The starting design was an 82-residue minibinder that laid its strands and adjoining loops against lactoylglutathione lyase from Enterobacterales. All structures and binding outcomes here came from prediction, and none was measured.

Target sequence: MNIAHVALWTRHIEAQRTFWRDFFSATSNEKYVSKNRAGFESYFISLAHGPTIELMTLPELANAPANPEFVGWAHIAIAVGNVEQVDKMAQKAHQQGRLASPARWTGDGFYEAVITDPDGNRIELVAE

Starting binder: RVITTVPMTEAELERIADEARALGFEVFGHGEWDTLVEDGDTILAALLIYRKSDDPDDASAVARIHLYRDADGREFAEIELR

Structure prediction before any mutation:
């Protein structure tokens, strides 16, 4: 079994698509516009490997919880290459004001940084 | 990889960064952190030290230094040399 995709809600679907394309060199399909649910739009974002990322929008979305530590999905982690690639991407994220935690060795033995997407969702950049 | 843990203050880390720059290394730093991590330490700073290179895309850090504060308030660094 494999994860087919992970999905997120956004009010800023084009900013999300641009972020995935520019930061991760991702590709996207053409926008889907639902005929059955007014105002629903989506993209599927592809990396070189692994599940796709589904970006979804609706006209009226509730805000995320104020406390980022709530019961539910917390983050995604993306293996981006070696330790040097994590360092390089963390520096790029810092220059863009989107580095949430610096690249470091975790207590469980990963080298990772934490960044935010345009909606403030956390993404871990991990060394393989 | 070999990581050495030593007592170190923020002021000492800042002096190390300044000395590395004076010796011609490139220093990139993310100071002013205050992030609690999973083992109860707080990360305060992360520094990457590079030799100067004509191709920054091929650059690899010669040292990584992470400054923490433990639950007792003691500051220490984890130093990785290559």
């Amino acid at each position: 079994m494999n994860i087919a995709h992970v999905a997120l809600w956004t009010r800023h679907i084009e900013a999300q698509r641009t972020f995935w394309r520019d930061f991760f060199s991702a590709t996207s399909n053409e926008k889907y516009v639902s005929k059955n649910r007014a105002g629903f739009e989506s993209y599927f974002i592809s990396l070189a490997h692994g599940p796709t990322i589904e970006l979804m929008t609706l006209p009226e979305l509730a805000n995320a919880p104020a406390n980022p530590e709530f019961v539910g999905w917390a983050h995604i982690a993306i293996a981006v290459g070696n330790v040097e690639q994590v360092d390089k991407m963390a520096q790029k994220a810092h220059q863009q004001g989107r580095l949430a935690s610096p690249a470091r060795w975790t207590g469980d033995g990963f080298y990772e940084a934490v960044i935010t997407d345009p909606d403030g969702n956390r993404i871990e950049l991990v060394a393989e | 990889r070999v990581i050495t843990t030593v007592p170190m203050t923020e002021a000492e880390l800042e002096r190390i960064a300044d000395e590395a720059r004076a010796l011609g290394f490139e220093v990139f730093g993310h100071g002013e952190w205050d992030t609690l991590v999973e083992d109860g330490d707080t990360i305060l700073a992360a520094l990457l030290i590079y030799r100067k290179s004509d191709d920054p895309d091929d650059a690899s850090a010669v040292a990584r230094i992470h400054l923490y504060r433990d639950a007792d308030g003691r500051e220490f660094a984890e130093i990785e040399l290559r």

The binder's Arg64 formed salt bridges with Glu84 and Asp87 on a target helix, while its His30 and Trp33 covered the target loop from Leu99 to Pro102. Binder Val37, Glu38 and His66 gathered around target Arg104, next to Trp105. Each variant was made by swapping residues in the incumbent, the best binder so far.

Thr35Asn with Ile43Arg was expected to lower affinity sharply. Binder Thr35 had grazed target Ala100, and Ile43 had packed on target Pro102. The variant could not be placed with confidence. A long, charged side chain may suit the nonpolar proline ring poorly, but either swap could have been responsible.

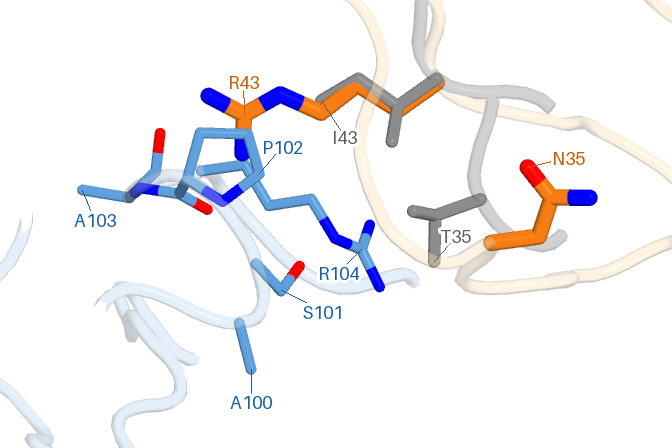
Ile43Arg and Thr35Asn near target Ala100 to Arg104, with the variant laid onto the earlier pose, old side chains in gray, new ones in orange and target residues in blue. The close-ups each come from a single predicted structure, whose polar contacts are dashed; the discussion ignores those that don't recur across predictions.

The Val37Leu and Glu80Val variant was predicted to lose much of its affinity. On the binder's strands, Val37 had rested against target Arg104 and Glu80 had hydrogen-bonded to target Trp105. No reliable pose emerged. Leucine needs more room than valine, and valine cannot make glutamate's hydrogen bond, so both swaps were suspect.

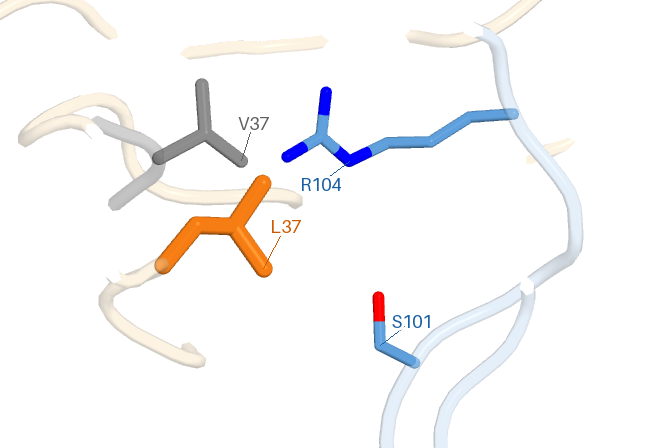
Val37Leu with target Ser101 and Arg104.

The predicted consequence of Asp18Ala was preserved binding. This position in the binder's first helix had no steady target contact with either side chain, which probably explains the tolerance. The swap was not kept.

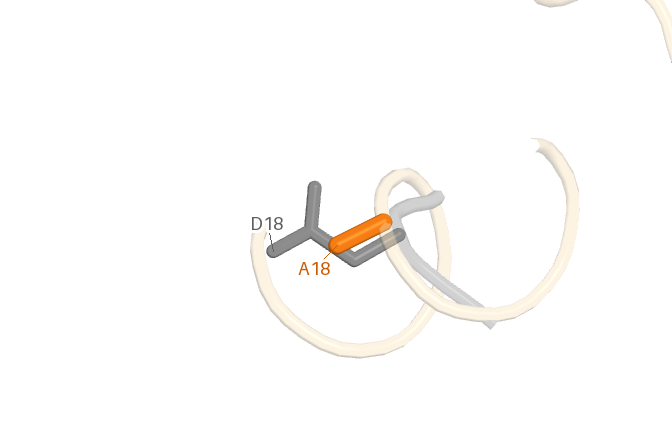
Asp18Ala, with no target residue close enough to draw.

The Phe28Tyr and Glu80Phe variant, built from the incumbent, was modelled as a far weaker binder. Binder Phe28 had packed on Gln91 of the target helix, and Glu80 had bonded to target Trp105. One swap added a hydroxyl and the other replaced a carboxylate with a ring. With the pose uncertain, their effects could not be separated.

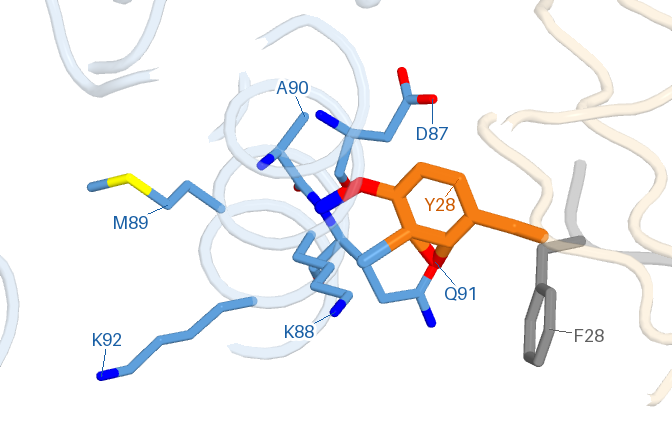
Phe28Tyr beside target Asp87 to Lys92.

Arg64Lys was expected to lower affinity greatly. Besides bridging target Glu84 and Asp87, the binder's arginine had packed against and hydrogen-bonded to target Tyr111. Lysine kept the charge, yet gave no dependable pose. The site probably needed arginine's broad, flat guanidinium group, which can engage several partners at once.

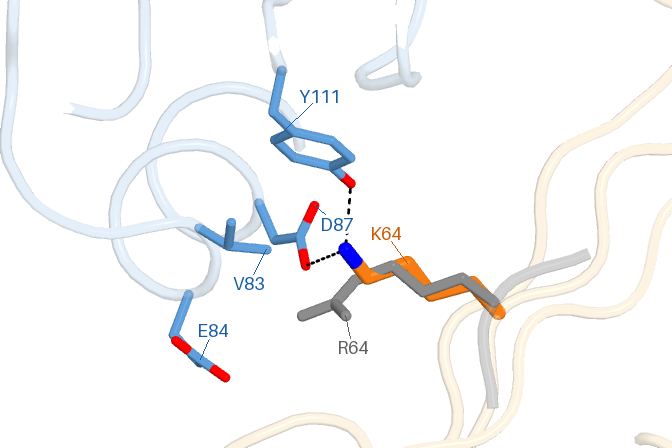
Arg64Lys with target Val83, Glu84, Asp87 and Tyr111.

The variant carrying Glu80Phe alone was predicted to lose affinity heavily. An aromatic ring might seem a natural partner for target Trp105, but it could not accept glutamate's hydrogen bond, and the binder had no convincing placement. This swap was enough to account for the earlier paired loss, leaving the effect of Phe28Tyr unknown.

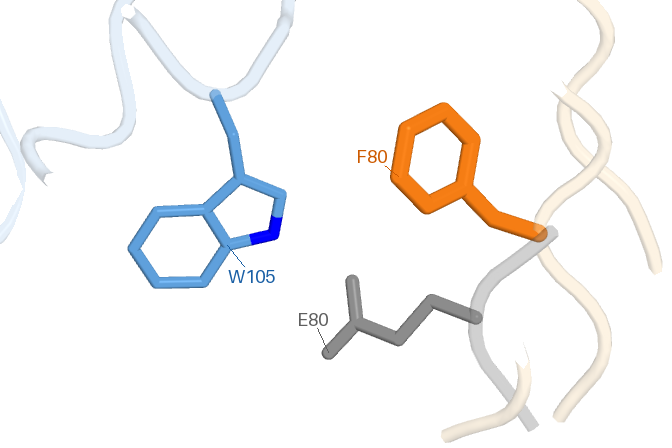
Glu80Phe beside target Trp105.

The computed consequence of Phe28His with Leu48Tyr was greatly weakened binding. Binder Phe28 and Leu48 had packed on the target helix at Gln91 and Asp87, respectively. A smaller, more polar ring at 28 or extra bulk at 48 may have spoiled that fit, though the model offered no trustworthy pose to check.

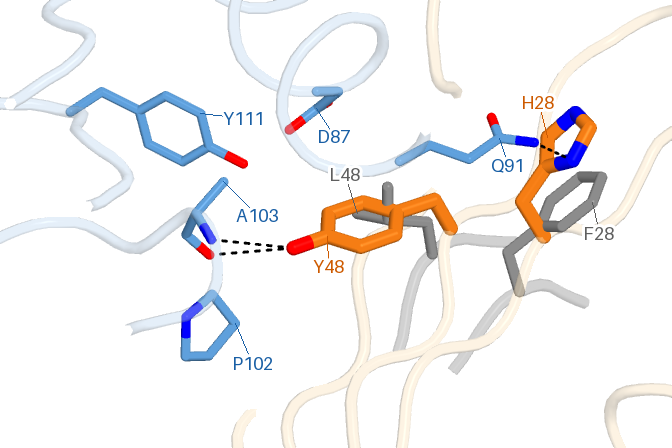
Leu48Tyr and Phe28His with target Asp87, Gln91, Pro102, Ala103 and Tyr111.

The Tyr50Phe variant was predicted to be a weaker binder than the incumbent. The swap removed only the hydroxyl of a binder strand residue that had hydrogen-bonded to target Gln91. The pose became uncertain, suggesting that this polar tip helped locate the binder on the helix.

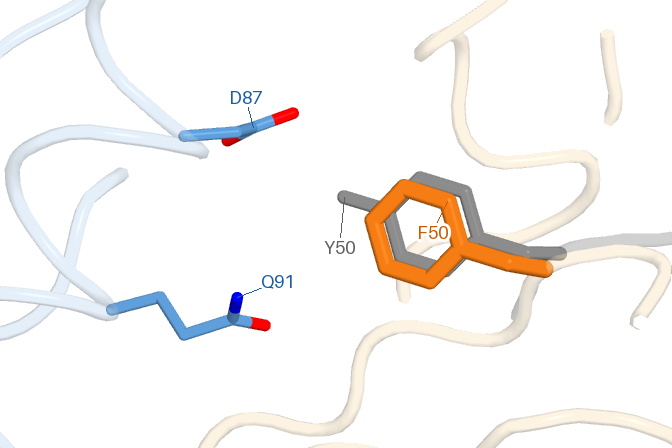
Tyr50Phe with target Asp87 and Gln91.

Val37Gln was expected to reduce affinity severely. The binder's compact valine had packed on target Arg104, and the longer, polar glutamine yielded no reliable pose. Together with the earlier variant containing leucine here, this suggested a preference for a small, branched side chain, a shape that also suits strands.

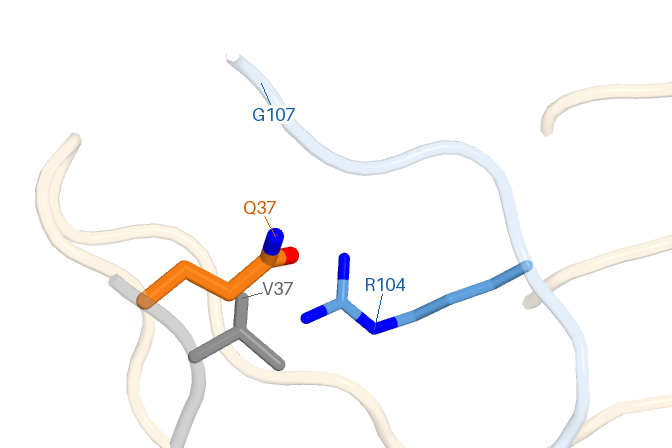
Val37Gln with target Arg104 and Gly107.

The Ile43Leu and His66Trp variant was predicted to gain affinity, and it became the incumbent. Binder Leu43 packed on target Pro102 as isoleucine had. Trp66 kept histidine's hydrogen bond to the target's Ala103 backbone and its packing on Arg104, while also reaching target Trp105 and Tyr111. A larger ring that still donated a hydrogen bond was a plausible source of the gain, although neither swap was tested alone.

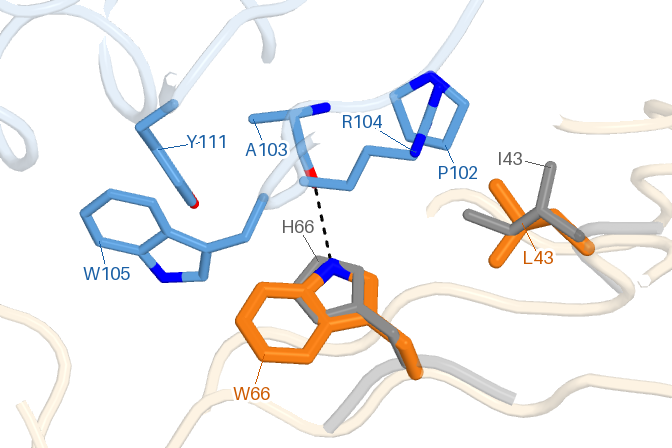
His66Trp and Ile43Leu with target Pro102 to Trp105 and Tyr111.

The modelled consequence of Arg1Val with His30Tyr was essentially unchanged binding, and neither was kept. Binder Val1 gave up arginine's packing on target Trp105. His30 by now packed only on target His94, whereas Tyr30 also reached Leu99 and Pro102. Elsewhere, binder Ala46 left target Pro102 and binder Arg64 lost its hydrogen bond to target Tyr111. Gains and losses may have cancelled.

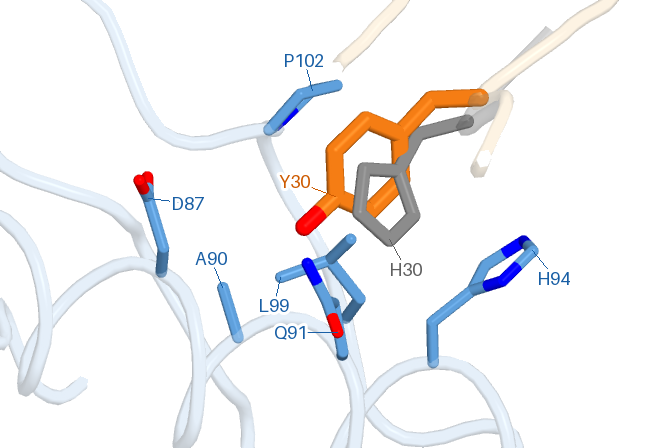
His30Tyr with target Asp87, Ala90, Gln91, His94, Leu99 and Pro102.

The His30Phe and Ser60Ala variant was predicted to be the stronger binder and replaced the incumbent. Binder Phe30 spread from target His94 to Gln91, Leu99 and Pro102. In a binder loop, Ala60 kept serine's packing on target Glu84 without its hydrogen bond. A nonpolar ring seemed well matched to the leucine and proline, but the credit belonged to the pair.

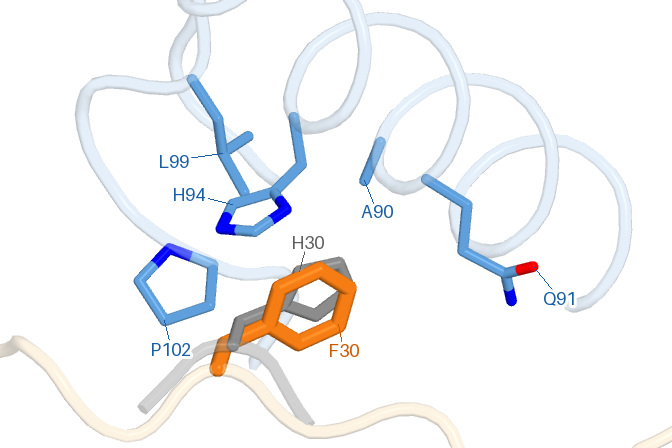
His30Phe with target Ala90, Gln91, His94, Leu99 and Pro102.

Phe30Tyr with Trp66His was expected to lower affinity. Binder Tyr30 kept the other contacts of phenylalanine but lost target Gln91. His66 still bonded to the target's Ala103 backbone and packed on Arg104, but fell short of Trp105 and Tyr111. Reduced packing at either position could have caused the decline.

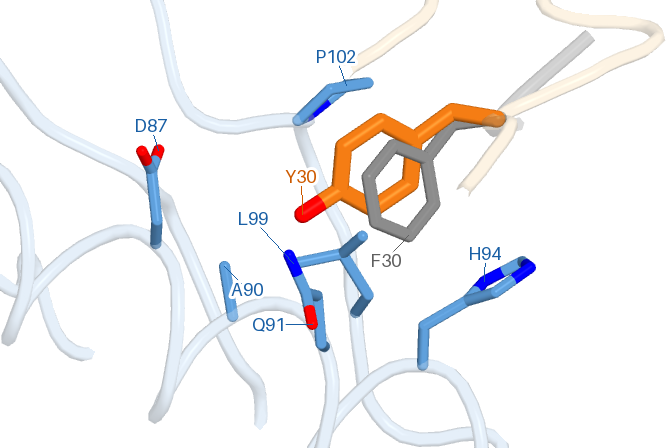
Phe30Tyr with target Asp87, Ala90, Gln91, His94, Leu99 and Pro102.

The Arg1Met and Ala60Asn variant was predicted to keep about the incumbent's affinity and was set aside. Binder Met1 packed on target Trp105 as arginine had, while Asn60 lost steady contact with target Glu84. Binder Tyr50 traded its hydrogen bond to target Gln91 for one to Asp87, and packed on Glu84 and Asp87. Positions 1 and 60 appeared fairly forgiving.

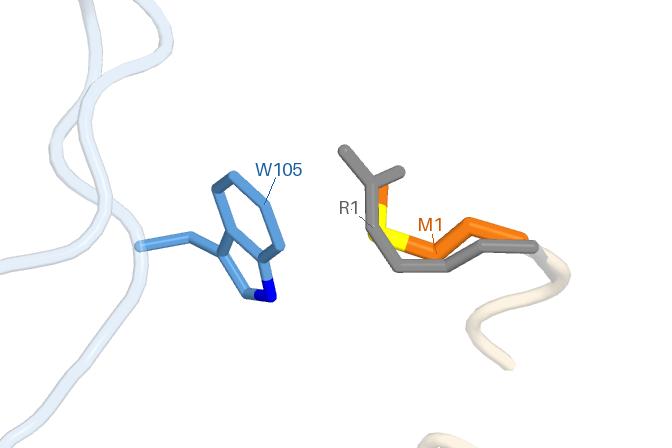
Arg1Met beside target Trp105.

The predicted consequence of Arg64Leu was much weaker binding. Leucine only brushed target Asp87 and Tyr111, and arginine's salt bridges to target Glu84 and Asp87 were gone. Binder Arg82 picked up a salt bridge to Asp87 and packing on target Val83, apparently without making up the loss. As with lysine, the likely shortfall was arginine's combination of reach, charge and shape.

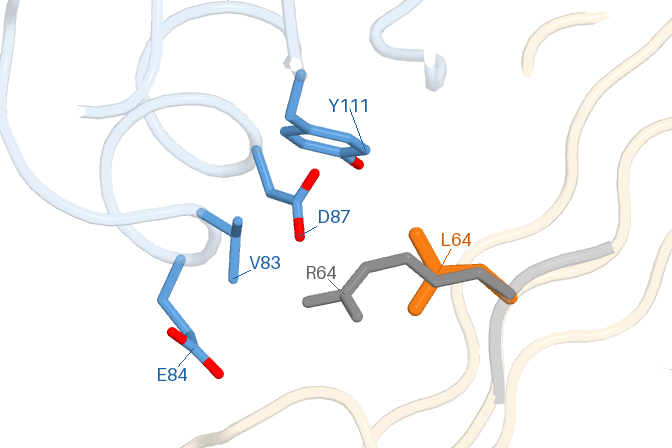
Arg64Leu with target Val83, Glu84, Asp87 and Tyr111.

The Trp33Asp variant was modelled as a weaker binder than the incumbent. From a binder loop, tryptophan had covered target Leu99, Ala100, Ser101 and Pro102, whereas aspartate made no lasting contact. A short, charged side chain was presumably a poor cover for this largely nonpolar stretch.

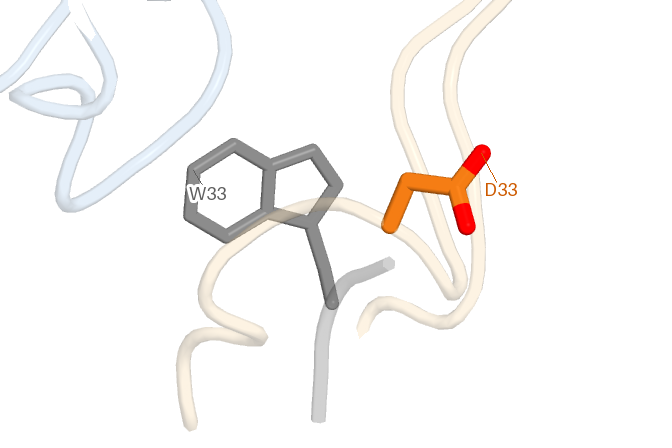
Trp33Asp, with the old binder laid onto the new pose and no target residue close enough to draw.

Glu80Asp was expected to lower affinity. In this incumbent, binder Glu80 only grazed target Trp105, and aspartate did the same, so the contacts did not explain the loss. Glutamate's length may have mattered as well as its charge, perhaps within the binder itself.

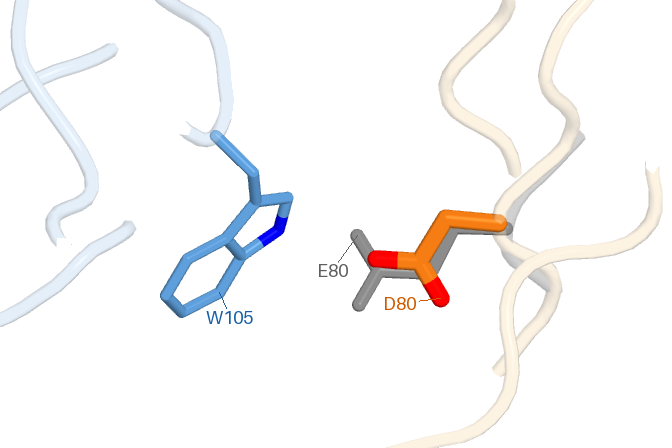
Glu80Asp beside target Trp105.

The Gly29Leu variant was predicted to gain affinity and became the incumbent. Both residues made only glancing contact with target His94. Binder Tyr50 moved its hydrogen bond from target Gln91 to Asp87 and packed on Glu84 and Asp87, while binder Ile3 and Ala60 lost their packing on target Trp105 and Glu84, respectively. The same Tyr50 shift had occurred earlier without a gain, so the contacts gave no clear explanation. Replacing a flexible glycine may have steadied the strand carrying Phe28 and Phe30.

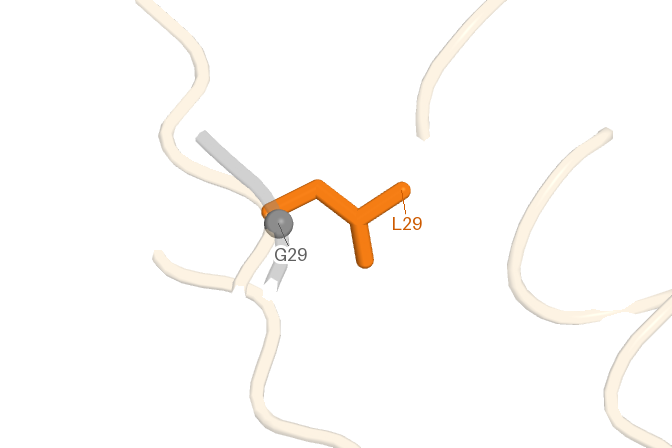
Gly29Leu, with no target residue close enough to draw.

That variant was the best overall, carrying Gly29Leu, His30Phe, Ile43Leu, Ser60Ala and His66Trp. It had a confidently modelled interface and was predicted to bind far better than the starting design.

Final binder: RVITTVPMTEAELERIADEARALGFEVFLFGEWDTLVEDGDTLLAALLIYRKSDDPDDAAAVARIWLYRDADGREFAEIELR

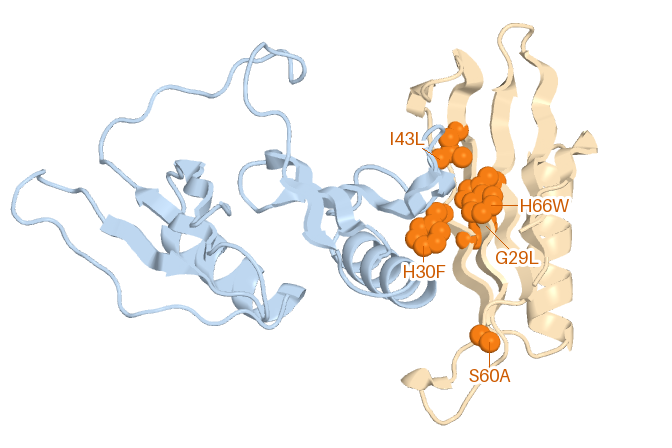
The final complex, with the target in pale blue, the binder in pale orange and side chains that differ from the start as orange spheres.

For this target, the predictions favored arginine at binder position 64, facing the target's acidic Glu84 and Asp87, with a hydrogen-bonding tyrosine at 50 nearby. They favored broad nonpolar cover from target His94 to Pro102, supplied by binder Phe30, Trp33 and Leu43, with Phe28 and Leu48 resting on the target helix. Around target Arg104, Trp105 and Tyr111, the preferred binder offered a compact Val37, a salt bridge from Glu38 and the large, hydrogen-bond-donating ring of Trp66. The support for Phe30, Leu43 and Trp66 came from paired swaps, and Glu38 was never varied. Leucine at binder position 29 and glutamate at 80 were also favored, despite little direct contact.

The predictions argued against lysine or leucine at binder position 64, removing the hydroxyl at 50, a longer polar side chain at 37, a small acid at 33, and phenylalanine or aspartate at 80. Even swaps that preserved charge could be costly when they changed a side chain's reach or shape.